Designing a minibinder against DinB

The target is the damage-inducible protein DinB from Fictibacillus.

Target sequence: MNRITPILRQLEVANRSILNLIDSMEASDLDISLGQNKRNVRELLTHISSIYKADVLIMNETGQKEIEKFYSGHDPQTSGQIKERLTSNFEYLKDSIRHYREEDWLVVTTSWWGVSYSRYEWMLEILAHTYHHRGQLHTALSMNGKDLAVPLFE

Starting binder: RPRRPLTERQKAEMRETLRFLADLYRRHGPPSASPAFRRYLKRWLQEQLAEYAEYGVDDPEIRALVR

Predicted starting complex, target first:
Amino acid sequence: MNRITPILRQLEVANRSILNLIDSMEASDLDISLGQNKRNVRELLTHISSIYKADVLIMNETGQKEIEKFYSGHDPQTSGQIKERLTSNFEYLKDSIRHYREEDWLVVTTSWWGVSYSRYEWMLEILAHTYHHRGQLHTALSMNGKDLAVPLFE
Amino acid sequence: RPRRPLTERQKAEMRETLRFLADLYRRHGPPSASPAFRRYLKRWLQEQLAEYAEYGVDDPEIRALVR
Repeated sequence: MNRITPILRQLEVANRSILNLIDSMEASDLDISLGQNKRNVRELLTHISSIYKADVLIMNETGQKEIEKFYSGHDPQTSGQIKERLTSNFEYLKDSIRHYREEDWLVVTTSWWGVSYSRYEWMLEILAHTYHHRGQLHTALSMNGKDLAVPLFE
Repeated sequence: RPRRPLTERQKAEMRETLRFLADLYRRHGPPSASPAFRRYLKRWLQEQLAEYAEYGVDDPEIRALVR
């Protein structure tokens, strides 16, 4: 039994709902603020779009310099660019783990700042991280009068 | 600008988000989870609770879970 299949299914739900939220938003919604000294919606979606690839790189013990280089690329500015990044980075995550067997999930890897998780725990980290930020996105839209009627759970 | 009241659908989605994160924490708590990972899941759940409480959405059972 492949223990990762339920995690991937829940990540697919999150990714699909985020894409649907983007499709239902007005372009000006990207400028909605999450609060003083906080991200706006564009910045939050940019961060969400990087989670899958960034956290897989971290799981694979990528160093600080290389992670910072990944983050220093051109930020997406439009809904279309954000959607493209979400899609390509989710495919990157799926491709990165495609060959893993049961024993590979038990391997412990260590982030450049010294945190050690099994690869399975890193996948749960990605899942929790994505769902937390989707919650923030939903809150930001909700508090600004946007009830887009996109189901977050299937 | 004045904030609009949350609809029941919006509150339901927020409650379901809390339940999702709480279920992850419950399933991956002691005894087999690494202490660092367990603290990570707890932190996200605590942050979500705190954020939602500002908007009138709370879950006393989940709050007790991460106390």

Every structure and outcome here is a computer prediction, and none comes from an experiment.

Would you expect F20K/F37W to destabilise the complex of the starting binder and its target? Yes, the complex is likely destabilised. In binder helix 1, F20 rests against target Q10, L127, Y131 and F153, whereas lysine reaches only Y131 and F153. In helix 2, F37 meets target Y117, E121, L124 and E125, and the bulkier tryptophan loses E125. Poorer packing at either site could be responsible. The starting binder remains the baseline, the best design so far, on which the next step builds.

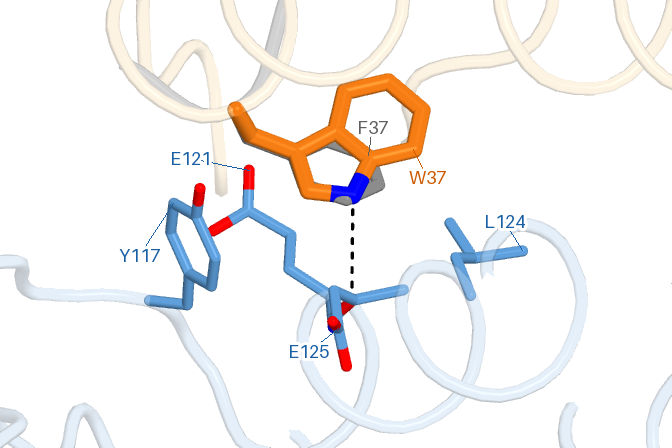
F37W beside target Y117, E121, L124 and E125, with the old side chain gray, the new one orange and the target's residues blue. These views use one predicted model apiece and draw its polar contacts as dashes; the description keeps to bonds found in a majority of the models.

Suppose L21F/F37H were introduced into the binder. What would happen to its binding? It would probably weaken greatly. No reliable bound arrangement emerges, so contacts cannot explain the result. Phenylalanine might crowd target A128, which L21 touches, or histidine might be too polar to replace F37.

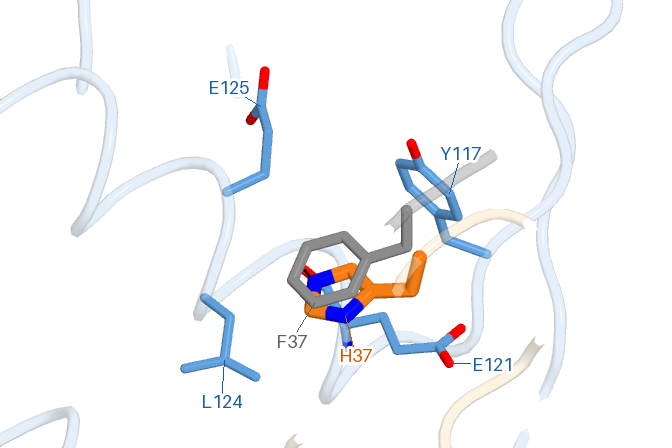
F37H with target Y117, E121, L124 and E125.

Can I order F20Y/Q48H without worrying about losing binding? No, binding likely drops sharply. Y20 loses target L127, perhaps because its hydroxyl suits that nonpolar surface poorly. In helix 2, H48 keeps the hydrogen bond to target H132 and adds contacts with its backbone and with G135, but elsewhere binder F37 and Y55 lose target E121 and T139, respectively. Either mutation could be at fault.

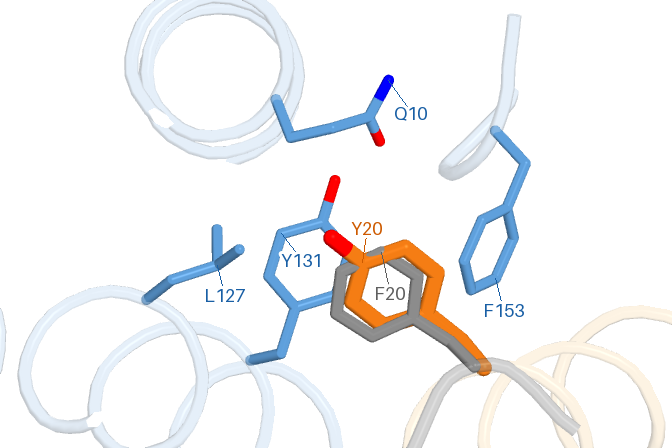
F20Y with target Q10, L127, Y131 and F153.

Would you expect R9H/F37Y to destabilise the complex? Yes, it is likely destabilised severely. The binder can no longer be placed with confidence, leaving no new contacts to inspect. In helix 1, R9 forms a salt bridge with target D147 that a mostly neutral histidine would struggle to keep, while tyrosine adds a polar group to the ring at binder position 37.

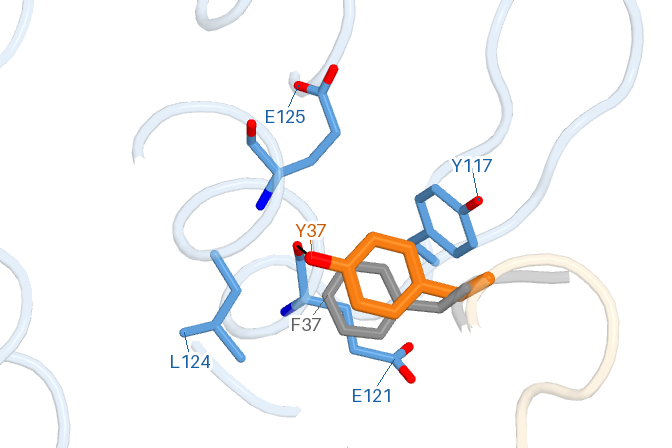
F37Y with target Y117, E121, L124 and E125.

Suppose E13N/Q48T were introduced. What would happen to binding? It would likely improve. In helix 1, the shorter, neutral N13 still lies against target H138 and L152, but hydrogen-bonds to H138 instead of the L152 backbone. T48 preserves the bond to target H132, and binder R9 and Q10 gain bonds to the target backbone at D147 and K146. Shorter polar side chains may let the helices settle better. Both mutations enter the baseline.

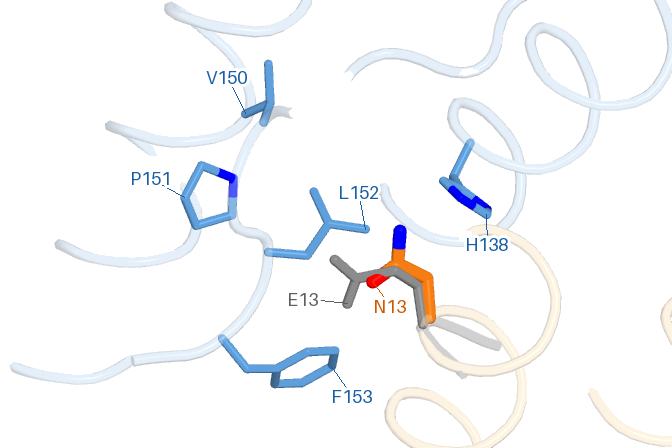
E13N with target H138, L152 and F153.

Can I order W44I/E51F without risking binding? Yes, binding is predicted to improve. In helix 2, I44 keeps target A128 and H132 while giving up H129. F51 trades a hydrogen bond to target Q136 for packing against Q136 and T139, and binder E54 gains a salt bridge to target K38. Nonpolar coverage of T139 may help, though neither mutation can be credited alone. Both are carried forward into the baseline.

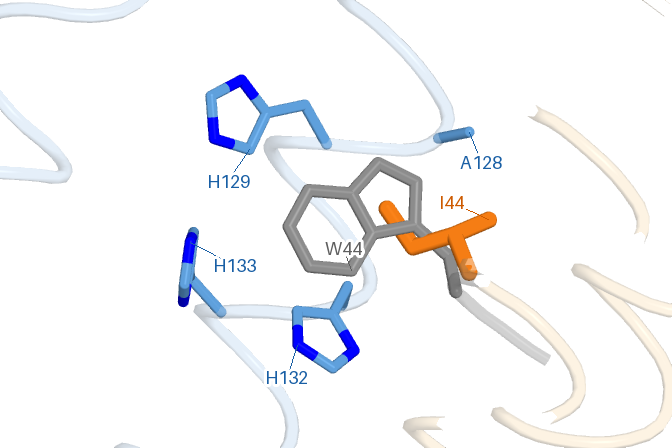
W44I with target A128, H129, H132 and H133.

Would you expect H28E/Y40E to destabilise the complex? No, its stability likely stays about the same. In helix 1, E28 keeps target L124 but loses Y120. In helix 2, Y40 leans on target E125 and bonds to its backbone, whereas E40 brings a like charge close to it. These changes look unfavorable, so the contacts do not explain the tolerance. The baseline stays, as it does after any tie.

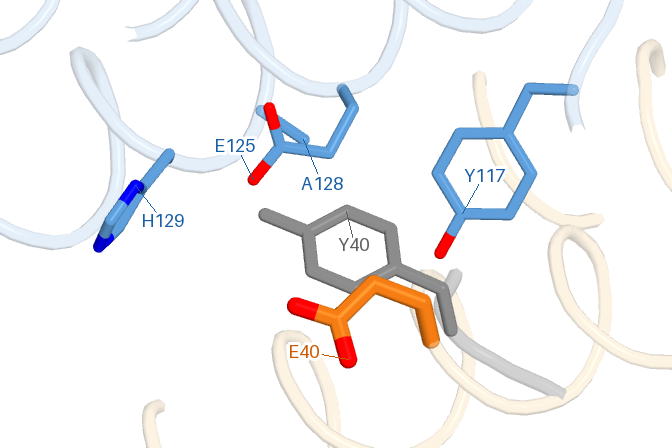
Y40E with target Y117, E125, A128 and H129.

Suppose the binder carried M14Q/E16R. How would binding respond? Probably with little change at all. In helix 1, Q14 replaces methionine's packing against target H138 and T139 with a hydrogen bond to T139. R16 still touches target F153 and adds a bond to the backbone of E154. The polar gains may offset the lost packing.

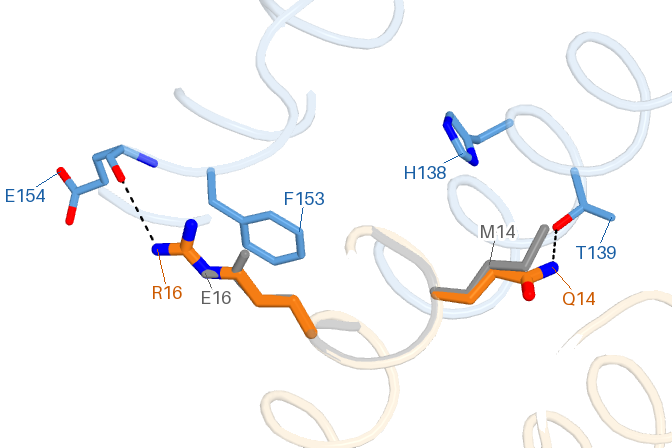
M14Q/E16R with target H138, T139, F153 and E154.

Can I order N13Y/H28F without worrying about losing binding? Yes, predicted binding holds steady. Y13 gives up the hydrogen bond to target H138 but extends its packing to F153, plausibly an even trade. F28 covers target Y120 and L124 just as histidine does, suggesting that either ring serves.

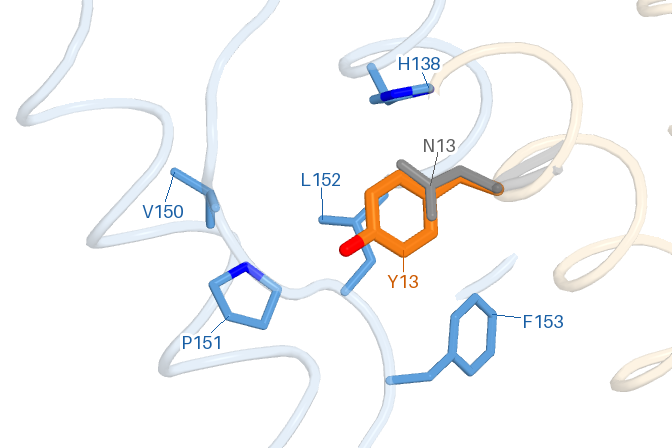
N13Y with target H138, L152 and F153.

Would you expect F37Y/Y55F to destabilise the complex? Yes, it is likely destabilised. In helix 2, F55 retains tyrosine's contacts with target T139 and M143, but Y37 loses target E121. Binder L21, H28 and T48 also lose interactions with target A128, Y120 and H132, respectively. The added hydroxyl may shift the binder, although F37Y is not tested alone.

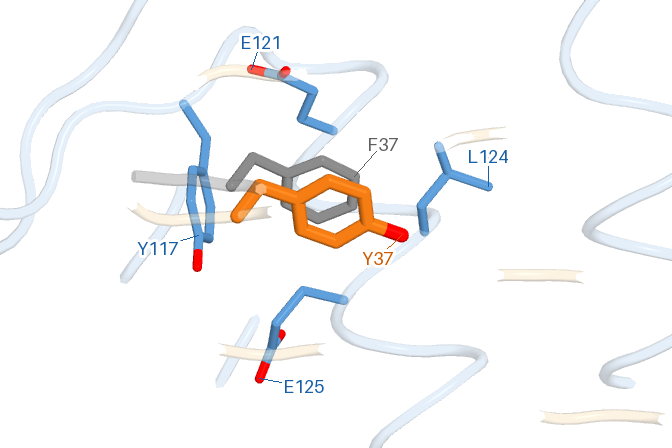
F37Y beside target Y117, E121, L124 and E125.

Suppose R1I/F37R were introduced. What would happen to binding? It would probably weaken greatly. At the binder's tip, R1 only grazes target N144, and isoleucine finds no lasting partner. R37 forms a salt bridge with target E121 but abandons Y117, L124 and E125. A charge pair seems a poor substitute for the ring's broad packing.

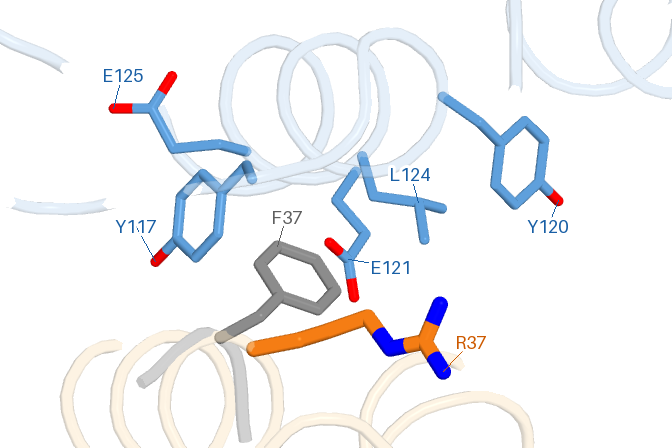
F37R with target Y117, Y120, E121, L124 and E125.

Can I order S34G/E47A without risking binding? Yes, binding is expected to hold steady. In the loop between the binder's helices, the backbone hydrogen bond from S34 to target E121 fades to a faint contact with glycine. Position 47 in helix 2 only brushes target H132 with either side chain. Neither interaction appears essential.

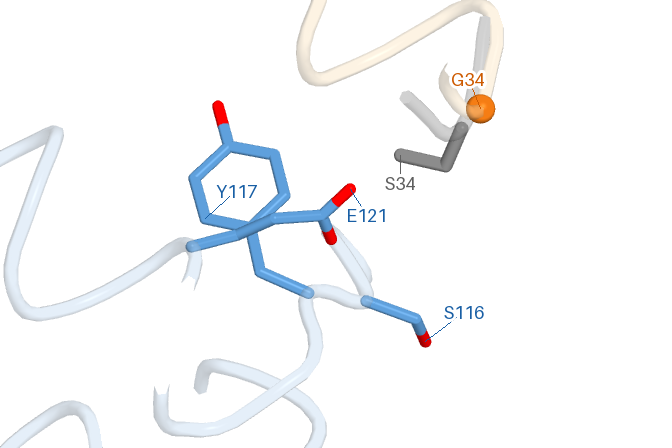
S34G with target S116, Y117 and E121.

Would you expect S34K/I44Y to destabilise the complex? Yes, it is likely destabilised severely. K34 loses the backbone bond to target E121 and merely skims the surface around it. Y44 keeps target A128 and H132, adds H129 and hydrogen-bonds to E125. The contacts do not explain so large a drop, especially since glycine at binder position 34 loses the same bond without evident cost.

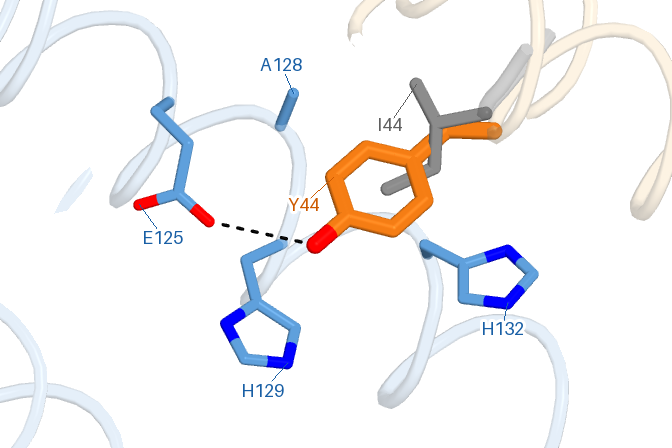
I44Y with target E125, A128, H129 and H132.

Suppose the binder carried R1H/E16D. What would happen to its binding? Probably very little. H1 turns a glancing contact with target N144 into packing and a hydrogen bond, while the shorter D16 still reaches target F153. A bond from a presumably mobile chain end may be worth little.

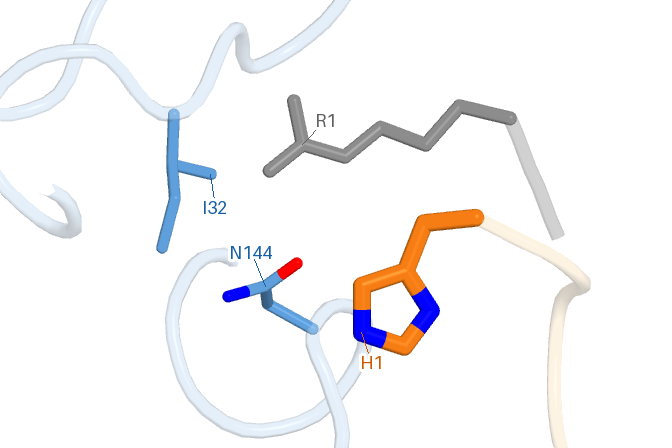
R1H with target I32 and N144.

Can I order Q10R/Y55R without worrying about losing binding? Yes, modelled binding stays level. In binder helix 1, R10 sits against target S142 as glutamine does. R55 keeps target M143 and exchanges T139 for a hydrogen bond to the backbone of L34, while binder M14 loses target H138 and T139. Arginine's long stem and polar tip may compensate for the reduced packing.

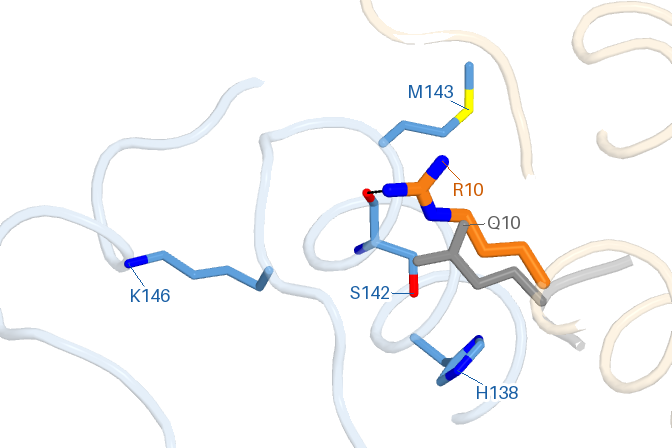
Q10R with target H138, S142, M143 and K146.

Would you expect R4K/F51L to destabilise the complex? No, stability likely stays much the same. In the binder's opening loop, K4 loses arginine's contact with target G145. L51 covers target Q136 and T139 as phenylalanine does, suggesting that a ring is unnecessary there. The salt bridge from binder E54 to target K38 disappears without an evident penalty.

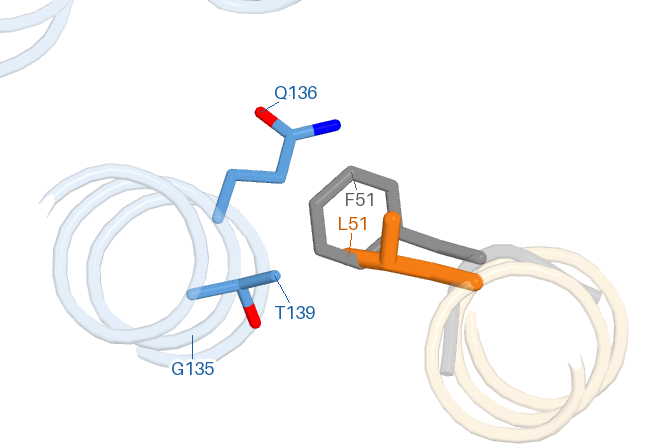
F51L with target G135, Q136 and T139.

Suppose L6M/R9V were introduced. What would happen to binding? It would probably change little. In the opening loop, M6 takes over leucine's contact with target M143. V9 loses the salt bridge to target D147 and makes no stable contact in its place. That bridge looks dispensable in this baseline, which hints that F37Y is the greater problem in R9H/F37Y.

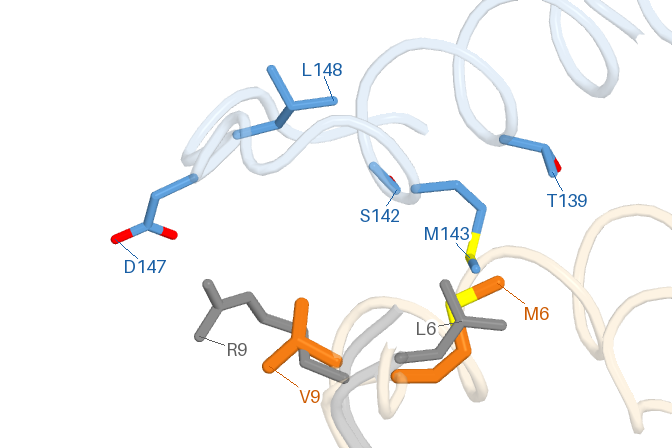
L6M/R9V with target S142, M143 and D147.

The best design overall carries E13N/W44I/Q48T/E51F. It is predicted to bind far better than the starting binder, and its interface is modelled with confidence.

Final binder: RPRRPLTERQKANMRETLRFLADLYRRHGPPSASPAFRRYLKRILQETLAFYAEYGVDDPEIRALVR

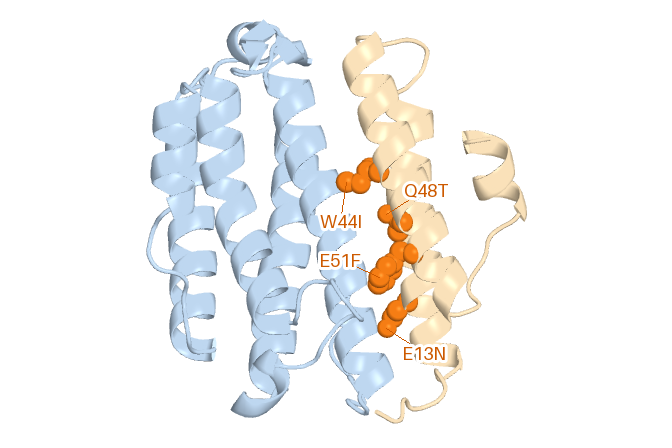
The whole final complex, with the target pale blue, the binder pale orange and the side chains of E13N/W44I/Q48T/E51F as orange spheres.

The predictions favor a binder that keeps F20 against target L127, Y131 and F153, and F37 against target Y117, E121, L124 and E125. Every step replacing either phenylalanine fares worse, though each includes a second mutation. Between these sites, binder L21 and L24 supply nonpolar contact around target A128. The favored design also has short polar side chains at 13 and 48, hydrogen-bonding to target H138 and H132, an isoleucine at 44 against target A128 and H132, and a hydrophobic residue at 51 over target Q136 and T139. Tyrosine at 13 and leucine at 51 appear to serve about equally well.

The predictions leave room for variation in the binder's opening loop and at positions such as 10, 16, 28 and 47. They argue against adding charge, polarity or bulk at 20 and 37, and against the pairing S34K/I44Y. On this target, a new hydrogen bond or salt bridge is no assurance of better predicted binding, particularly when it comes at the expense of phenylalanine packing.